# Fitting a two-helix minibinder to a Helicobacter regulator

The binder covered a long, mostly helical surface on its target, a putative transcriptional regulator from Helicobacter. At one end lay an aromatic patch built around a tyrosine and a phenylalanine. The middle mixed a proline and several leucines with polar side chains, and the far end ran along a helix near the target's C terminus, where nonpolar and charged residues sat side by side.

Target sequence: MEAQKLARGTQEKYQKTLNIAYQLFLKYGYEKTSLQMIVKETGDSLATIYKLFGNKRKLFQKVIEQENGDFFQSLAEHFMQVQQSELCLQDFLISIGKKLLNEIFTPETIALNRLIFIEGYNDSELLQTFQISCVDKILFYFSKCLETYAKREKIHIQNLQEDAKFCLDLIVSPYLLHSLLDSNYIPPNNEETERIARKSAHIFLLYLQHNKETL

Starting minibinder, 70 residues: MRRLTRKEREELERYERFREKKREVLLKSERLKREAGSGEEKEEALQRMKRELKAVFEEYMREEREAARR

Predicted starting complex, target first:
């Protein structure tokens, strides 16, 4: 038996379990989802789940890593596409902002982020998983894009990492925060998403101009 | 070299105030969580954080609406 075939079979089982666990966590919440429920859907043994993941908490961490990895991959593909289109910085920021907002406000993403918020308040390892698997990766990639635009358009960037963080916070933080805090939250429609993205780009450009004035 | 207008400076300052107030609430919540001696006290810190963050967000949105009407 070839090691490559065993690795592929194990990967498929691992992936199937993550997908089933994700759906069950969204449907029942973290506390009400048990490993027994997951085993029932996968057809595997409880021992197999323990061997692959360790425990329910670690399984949830892996679900977070997978879903955030998929989210990041979608954004990275969009960033590359838009960067190649020769948009000016303002139009690039608007496009990125709209993509970020649309991805954040899917029903599944809102539900997952609420679970992370609830479970992560008293669990620093879960918050670190979210930070590393999503936030840090997006910030790093966006910083690279911003650096390219700054060179191309000769725009003053005072501190690349901090300015990139400020920009992403502008786009996401008020609206994501609202969605986590208000159970009756209604996500922005397409018109509102466009308005938010344009306003965020506008404020960021003012921010960059202000930094130039204060040298 | 173009200077910011008064309106533009005020717009940026409203956002920076929101960001700073949000930061202050989050830092306070972390301190209260660390000082909590019970799960009940940790839950109280979380609920306080939620209320204070909501208030900060609502204040920013109100200021933005008022500025847009001028």
């Amino acid at each position: 038996m070839e090691a490559q075939k065993l690795a592929r079979g194990t990967q498929e089982k691992y992936q199937k379990t993550l997908n089933i666990a994700y759906q069950l966590f969204l449907k029942y919440g973290y506390e009400k989802t048990s490993l027994q429920m997951i085993v029932k859907e996968t057809g595997d043994s409880l021992a197999t789940i323990y061997k692959l993941f360790g425990n329910k908490r670690k399984l949830f961490q892996k679900v977070i890593e997978q879903e955030n990895g998929d989210f990041f991959q979608s954004l990275a593909e969009h960033f590359m596409q838009v960067q190649q289109s020769e948009l000016c910085l303002q139009d690039f920021l608007i496009s990125i902002g709209k993509k970020l907002l649309n991805e954040i406000f899917t029903p599944e993403t809102i539900a997952l982020n609420r679970l992370i918020f609830i479970e992560g308040y008293n669990d620093s390892e879960l918050l670190q998983t979210f930070q590393i698997s999503c936030v840090d990766k997006i910030l790093f990639y966006f910083s690279k894009c911003l650096e390219t635009y700054a060179k191309r358009e000769k725009i003053h960037i005072q501190n690349l990492q901090e300015d990139a963080k400020f920009c992403l916070d502008l786009i996401v933080s008020p609206y994501l925060l609202h969605s986590l805090l208000d159970s009756n939250y209604i996500p922005p429609n397409n018109e509102e998403t466009e308005r938010i993205a344009r306003k965020s780009a506008h404020i960021f450009l003012l921010y960059l101009q202000h930094n130039k004035e204060t040298l | 070299m173009r200077r910011l207008t008064r309106k533009e400076r005020e717009e940026l300052e409203r956002y920076e105030r929101f960001r700073e107030k949000k930061r202050e609430v989050l830092l306070k919540s972390e301190r209260l969580k660390r000082e909590a001696g019970s799960g009940e006290e940790k839950e109280e810190a979380l609920q306080r954080m939620k209320r204070e963050l909501k208030a900060v967000f609502e204040e920013y949105m109100r200021e933005e609406r008022e500025a847009a009407r001028r």

All the structures and binding effects described here came from computation, and none was measured. Each mutant was made from the best design so far, called the parent, and compared with it. Residues numbered above 100 belong to the target, and lower numbers belong to the binder unless labelled otherwise.

## The first helix and the aromatic patch

The first mutant changed Tyr15 to Leu and Lys33 to Trp, both in the binder's first helix. Tyr15 had rested against the target's Phe166, Leu170 and Ile203 and hydrogen-bonded to the Leu170 backbone. Lys33 had lain along Tyr121 and bonded to its backbone. The predicted consequence was greatly weakened binding. No reliable bound arrangement emerged, so there were no new contacts to read. Leucine could not have kept the tyrosine's side-chain hydrogen bond, but either change may have been responsible.

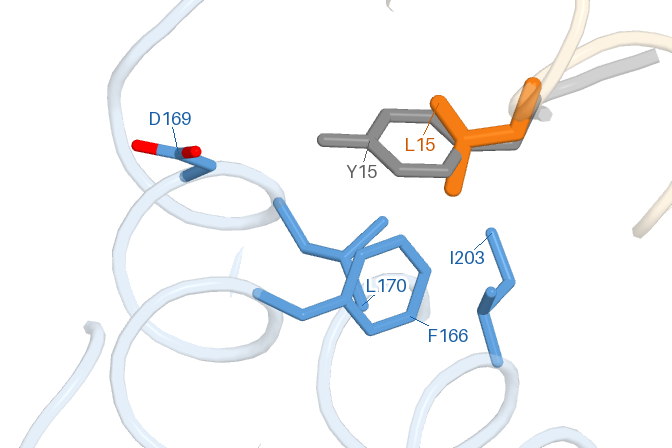
Tyr15 to Leu beside target Phe166, Asp169, Leu170 and Ile203, with the old side chain gray, the new one orange and target residues blue. Only one of the repeated predictions is pictured each time, with dashes for its possible hydrogen bonds; the text follows the consensus of the predictions, so the two can differ.

Next came Lys22 to Met with Lys33 to Tyr. Lys22, midway along the first helix, had hydrogen-bonded to Ser173, while Lys33 had held Tyr121. In the parent, this pair seemed unfavorable to predicted binding. Met22 only grazed Leu177, and Tyr33 leaned on Tyr121 without the backbone bond. Arg9 gained a salt bridge to Glu213, but Tyr15, Ser29 and Leu46 lost hydrogen bonds. The lost polar contacts probably outweighed that gain.

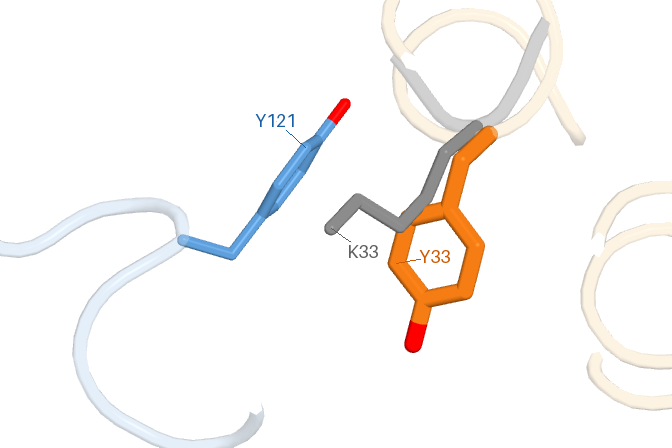
Lys33 to Tyr beside target Tyr121, with the old binder laid onto the new pose.

Glu30 to Tyr altered a first-helix position that had made no consistent contact with the target. This variant was predicted to be a stronger binder than the parent, and it became the new parent. Tyr30 settled against Tyr121, Ser29 gained a backbone hydrogen bond with the same residue, and Tyr60 met Pro174. An aromatic ring plausibly covered the target's tyrosine better than a flexible, water-loving glutamate could.

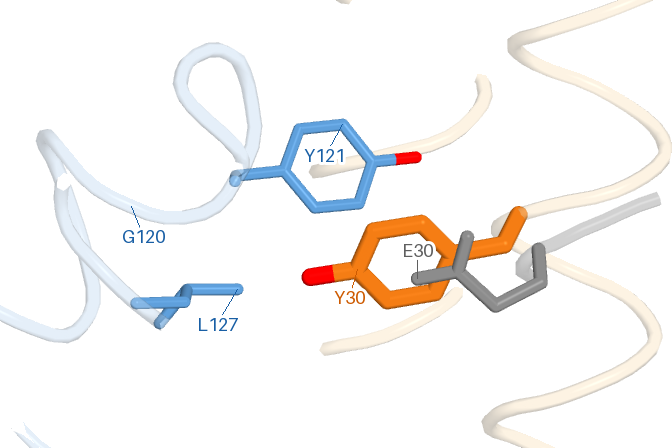
Glu30 to Tyr with target Gly120, Tyr121 and Leu127.

## The central surface and its flanks

Tyr15 to Arg was paired with Leu53 to Phe. In this parent, Tyr15 had touched Phe166 and Leu170 and bonded to the backbones of Asp169 and Leu170, while Leu53, in the second helix, had met Leu177. After these changes, the computed affinity was far lower. The binder could not be placed with confidence. Losing the fitted ring or crowding Leu177 could have been the cause, but this mutant did not separate them.

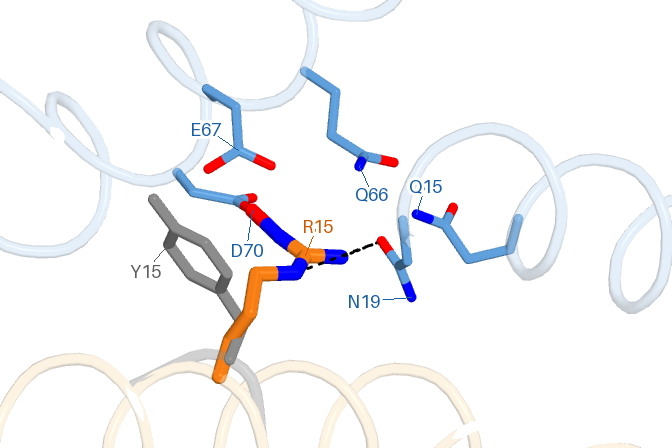
Tyr15 to Arg, with the old binder laid onto the new pose and target Gln15, Asn19, Gln66, Glu67 and Asp70 drawn.

Another mutant combined Leu12 to Phe with Tyr30 to Phe. Leu12, early in the first helix, had sat against Tyr207 and His210, and Tyr30 against Tyr121. Taken together, the changes appeared to disfavor modelled binding strongly. Phe30 still met Tyr121, while Phe12 reached Phe166, Ile203, Tyr207 and Leu215. The binder's N-terminal loop shifted its contacts from Gln209 and Lys212 toward His210. The larger ring may have displaced that loop, although the missing hydroxyl at position 30 could also have mattered.

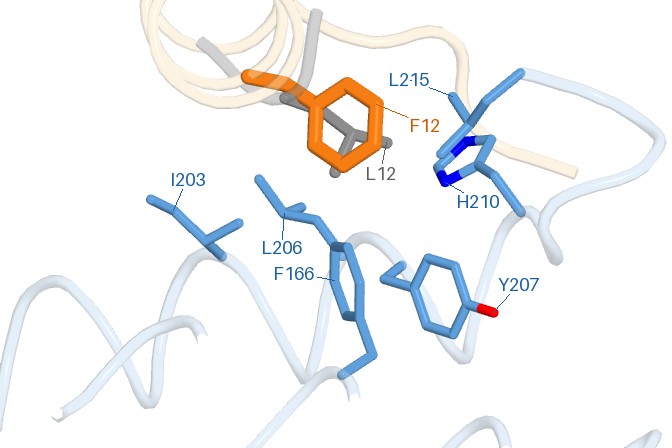
Leu12 to Phe among target Phe166, Ile203, Leu206, Tyr207, His210 and Leu215.

Phe18 to Met and Lys50 to Tyr put one change in each helix. Phe18 had covered Pro174 and Leu177, and Lys50 had stretched across Phe117 and Leu181. The prediction flagged this mutant as probably looser than the parent. Met18 kept Pro174 but no longer reached Leu177, while Tyr50 had the same partners as the lysine. A flat ring may have suited position 18 better than a narrow chain, though neither change was tested alone.

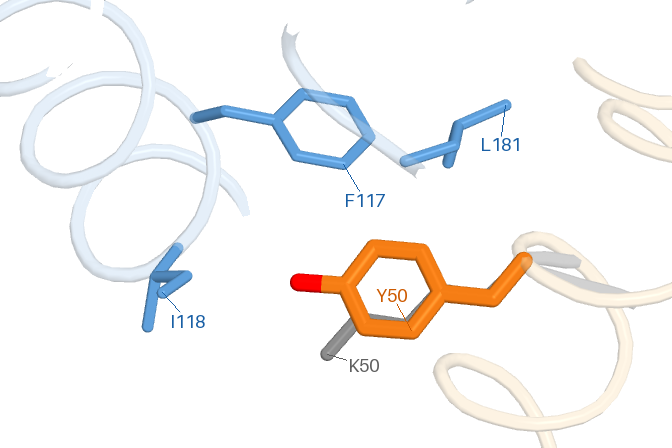
Lys50 to Tyr with target Phe117, Ile118 and Leu181.

Lys22 to Met was then tried alone, replacing the side chain that had bonded to Ser173. The expected consequence was weakened binding. Met22 rested on Leu177, but Phe18 lost its own contact there, and Tyr60 left Pro174. Methionine has a similar reach to lysine but no amine, so the binder apparently gave up a useful hydrogen bond for a surface it had already covered.

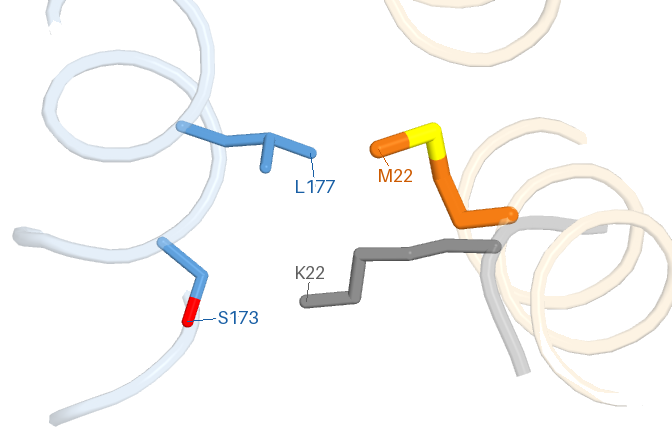
Lys22 to Met near target Ser173 and Leu177.

At the aromatic patch, Tyr30 to Gln came with Met49 to Glu. Both old residues had touched Tyr121, and Met49, in the second helix, had also touched Phe117. Placed in the parent, these changes seemed highly unfavorable to computed binding. No trustworthy complex was obtained. A reasonable inference was that the patch tolerated these polar replacements poorly, since burying a charge or an amide without a partner is costly.

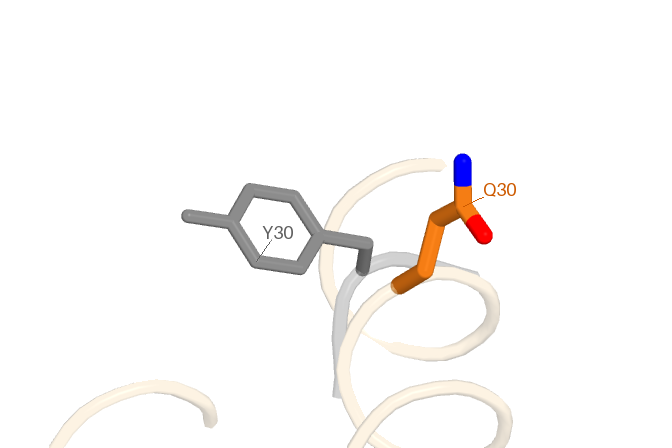
Tyr30 to Gln, with the old binder laid onto the new pose.

Leu12 to Met and Phe18 to Tyr revisited the leucine against Tyr207 and His210 and the ring over Pro174 and Leu177. This variant was modelled as a weaker binder than the parent. Met12 added Leu206, and Tyr18 kept Pro174 and hydrogen-bonded to Ser173 but lost Leu177. Leu4 also lost its contact with Gln209 and its backbone bond to Glu213. Both replacements of Leu12 thus coincided with a disturbed loop, and both replacements of Phe18 gave up Leu177, so either position could have contributed.

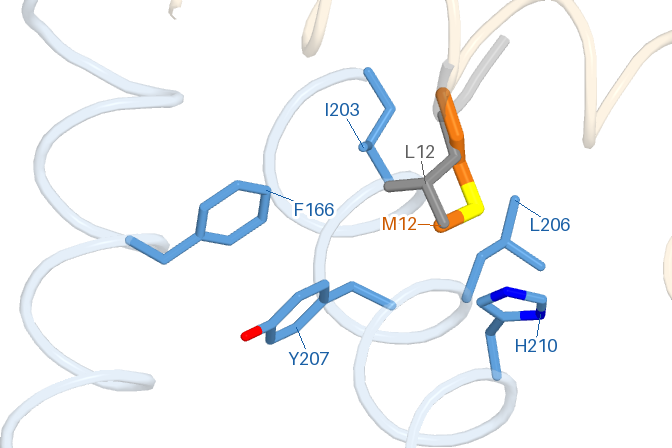
Leu12 to Met with target Phe166, Ile203, Leu206, Tyr207 and His210.

## The edges and the polar contacts

Met1 to Lys and Ala45 to Ile lay at opposite ends of the interface. Met1, at the tip of the loop, had leaned on Lys212, and Ala45, in the second helix, had just brushed Tyr121. After the two changes, predicted affinity was much lower. Both new side chains only skimmed those partners. Lys42 gained a backbone bond to Tyr121, while Ser29 lost its hydrogen bonds there. That loss, or repulsion between Lys1 and Lys212, may have contributed.

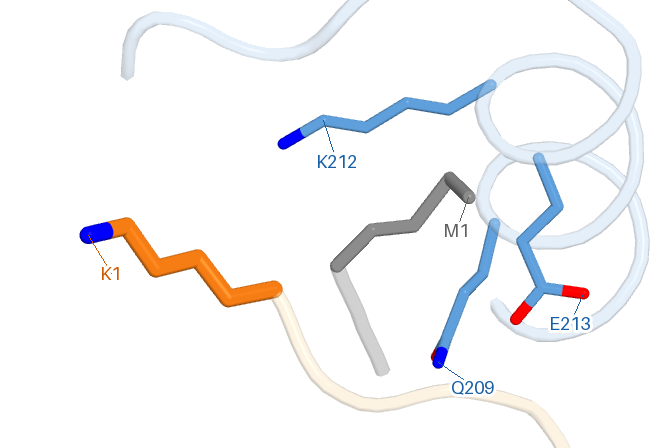
Met1 to Lys near target Gln209, Lys212 and Glu213.

Glu11 to Ile was combined with Tyr15 to Arg, one helical turn away. Glu11 had formed a salt bridge with Lys199, bonded to His202 and touched Ile203. Tyr15 had occupied its site by Phe166, Asp169 and Leu170. As a pair, the changes appeared to disfavor predicted binding. Ile11 kept only Ile203, and Leu12 picked up Leu206. Arg15 touched Leu170 and held Asp169 through a salt bridge and a backbone bond, but lost Phe166. The new charge pair apparently could not replace the ring and the glutamate's polar contacts.

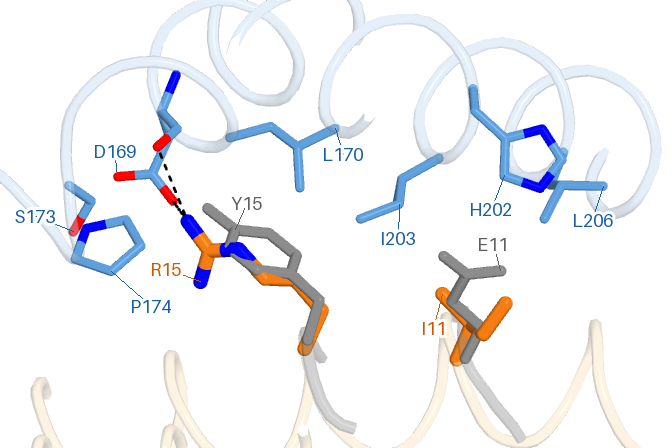
Tyr15 to Arg and Glu11 to Ile, with target residues including Asp169, Leu170, His202 and Ile203.

Lys22 to Leu put a branched nonpolar side chain in place of Ser173's hydrogen-bond partner. The computation flagged it as probably far looser than the parent. As with methionine, the new residue met Leu177, Phe18 lost that contact, and Tyr60 lost Pro174. The repeated pattern supported a role for the lysine's amine, although the contacts did not explain why leucine cost more.

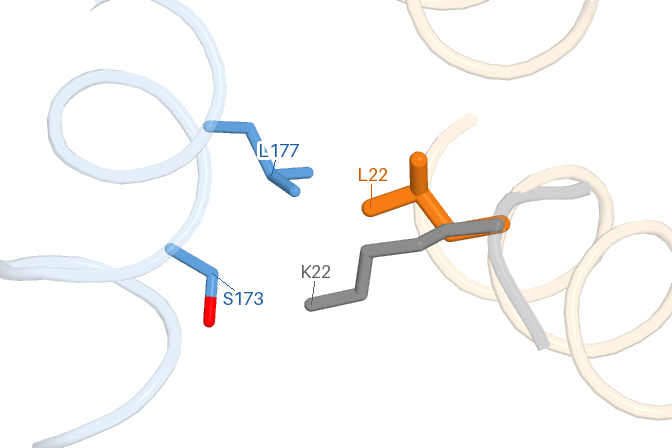
Lys22 to Leu near target Ser173 and Leu177.

## Along the second helix

Ala45 to Leu arrived with Phe57 to Tyr. Ala45 had made only glancing contact with Tyr121, while Phe57 had rested on Pro174 and His178. The predicted consequence was roughly preserved binding, and the parent was retained. Leu45 now lay against Tyr121 and Lys22 reached Leu177, but Tyr57 kept only His178. Small gains and losses may have cancelled.

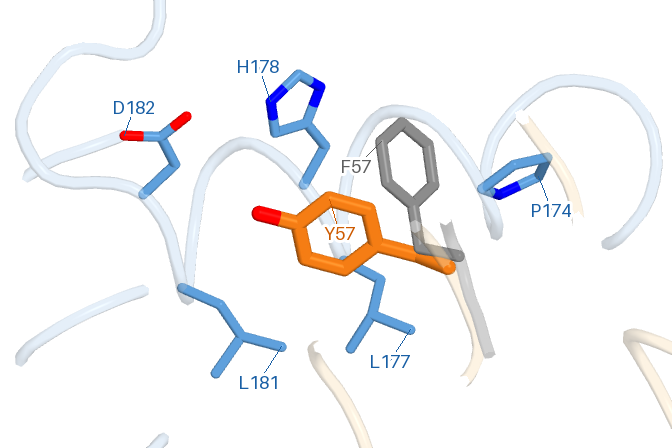
Phe57 to Tyr with target Pro174, Leu177, His178, Leu181 and Asp182.

Phe57 to Tyr was next made by itself, adding a hydroxyl to the ring beside Pro174 and His178. It seemed inconsequential for modelled binding and was not kept. Tyr57 held His178 and traded Pro174 for Leu177 and Leu181. Elsewhere, Lys50 gained Ile118 and Met1 lost Lys212. The site apparently accepted either ring, which also suggested that Leu45 had added little.

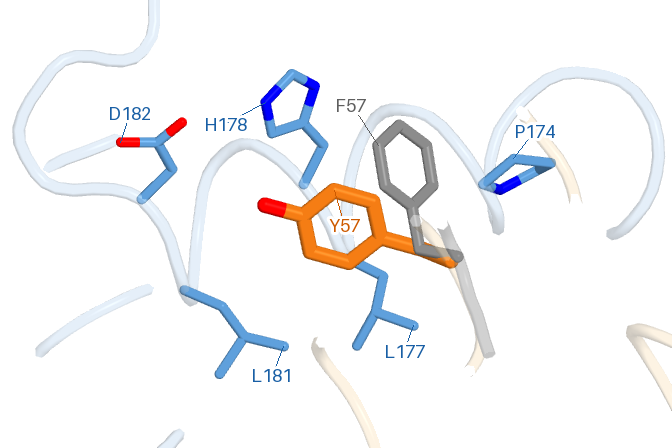
Phe57 to Tyr beside target Pro174, Leu177, His178, Leu181 and Asp182.

Lys54 to Phe was then joined to Phe57 to Tyr. Lys54 had scarcely reached Leu181, one turn from where Phe57 met Pro174 and His178. This variant was a stronger predicted binder than the parent, and both changes were carried forward. Phe54 pressed against Leu181, while Tyr57 kept both of the old ring's partners and hydrogen-bonded to His178. Because Tyr57 alone had been neutral, the gain pointed to Phe54, which covered a nonpolar residue and may have helped orient the tyrosine.

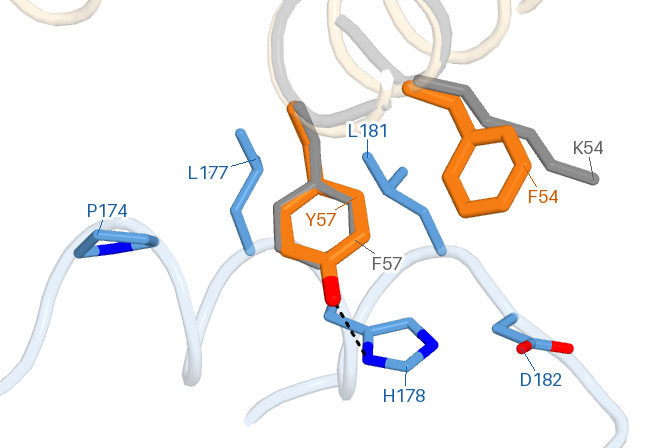
Lys54 to Phe and Phe57 to Tyr with target Pro174, Leu177, His178, Leu181 and Asp182.

## Across both helices

Glu16 to Ile and Leu46 to Phe changed a first-helix residue lying on Phe166 and a second-helix residue lying on Tyr121. Afterward, the computed affinity was higher, and this mutant became the parent. Ile16 still met Phe166, while Phe46 spanned Phe117, Ile118 and Tyr121. Isoleucine was plausibly a better neighbor for a ring than a carboxylate, and phenylalanine covered more of the aromatic patch, but their separate contributions were unknown.

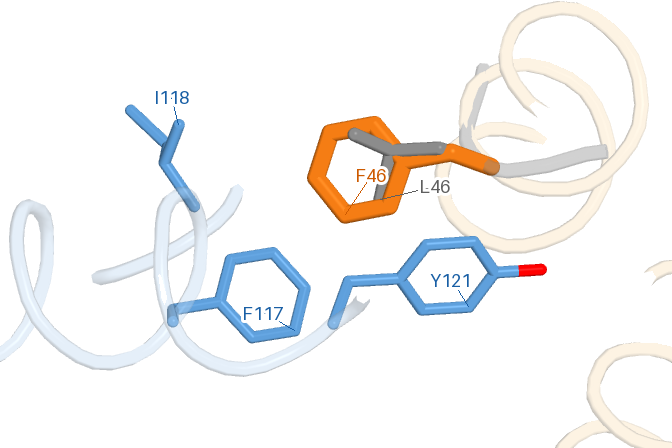
Leu46 to Phe with target Phe117, Ile118 and Tyr121.

Glu8 to Val was tested with Lys22 to Tyr. Glu8, near the start of the first helix, had touched Leu206, and Lys22 had still bonded to Ser173. Taken together, they appeared to disfavor predicted binding heavily. Val8 kept Leu206, and Tyr22 exchanged the serine bond for contact with Leu177. Glu11 and Leu12 gained some packing, but the loop lost its hold through Met1, Arg2 and Arg3. The result fitted the other Lys22 replacements, although Val8 could have shared the blame.

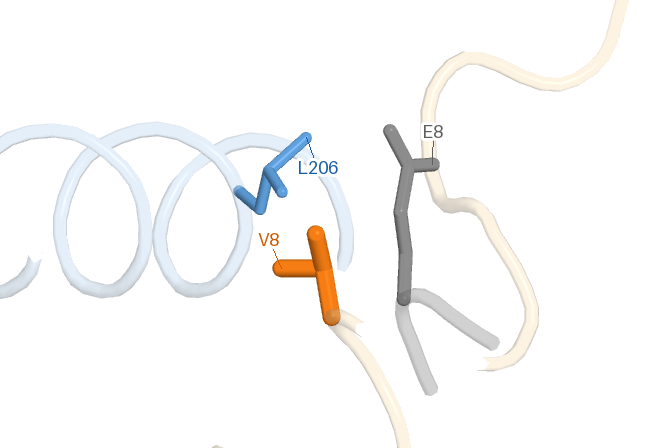
Glu8 to Val beside target Leu206.

## The whole interface

The best design carried Glu16 to Ile, Glu30 to Tyr, Leu46 to Phe, Lys54 to Phe and Phe57 to Tyr. It was predicted to bind far better than the starting design, with a confidently modelled interface.

Final sequence: MRRLTRKEREELERYIRFREKKREVLLKSYRLKREAGSGEEKEEAFQRMKRELFAVYEEYMREEREAARR

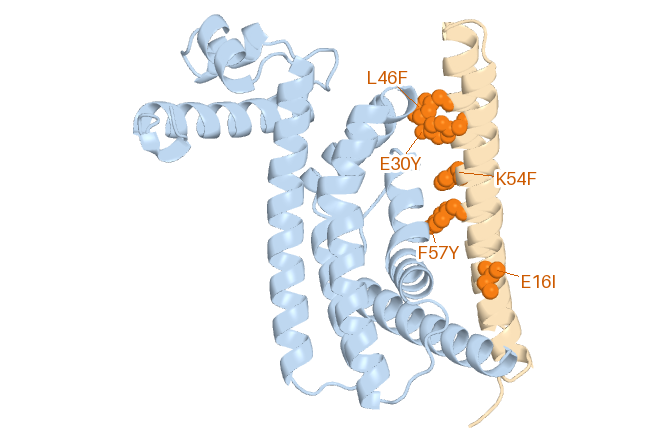
The final complex, with the target pale blue, the binder pale orange and side chains that differ from the start shown as orange spheres.

The predictions favored broad nonpolar coverage of the target's Phe117 and Tyr121 patch, supplied by the binder's Tyr30, Phe46 and Met49, with Ser29 and Lys33 adding hydrogen bonds. In the middle, they favored Phe54 against Leu181 alongside an aromatic residue at 57. The best design also kept Phe18 over Pro174 and Leu177, Leu53 on Leu177, and Tyr15 and Ile16 against Phe166, though the evidence for these came from paired changes.

They also favored keeping polar partners, most clearly Lys22 with Ser173 and more tentatively Glu11 with Lys199 and His202. The changes to avoid were nonpolar replacements of Lys22 and, judging from paired mutants, removing Tyr15, putting glutamine and glutamate against the aromatic patch, or enlarging Leu12 and unsettling the N-terminal loop. Added hydrophobic surface fared best in the predictions where it filled a lightly covered spot and left the existing hydrogen bonds intact.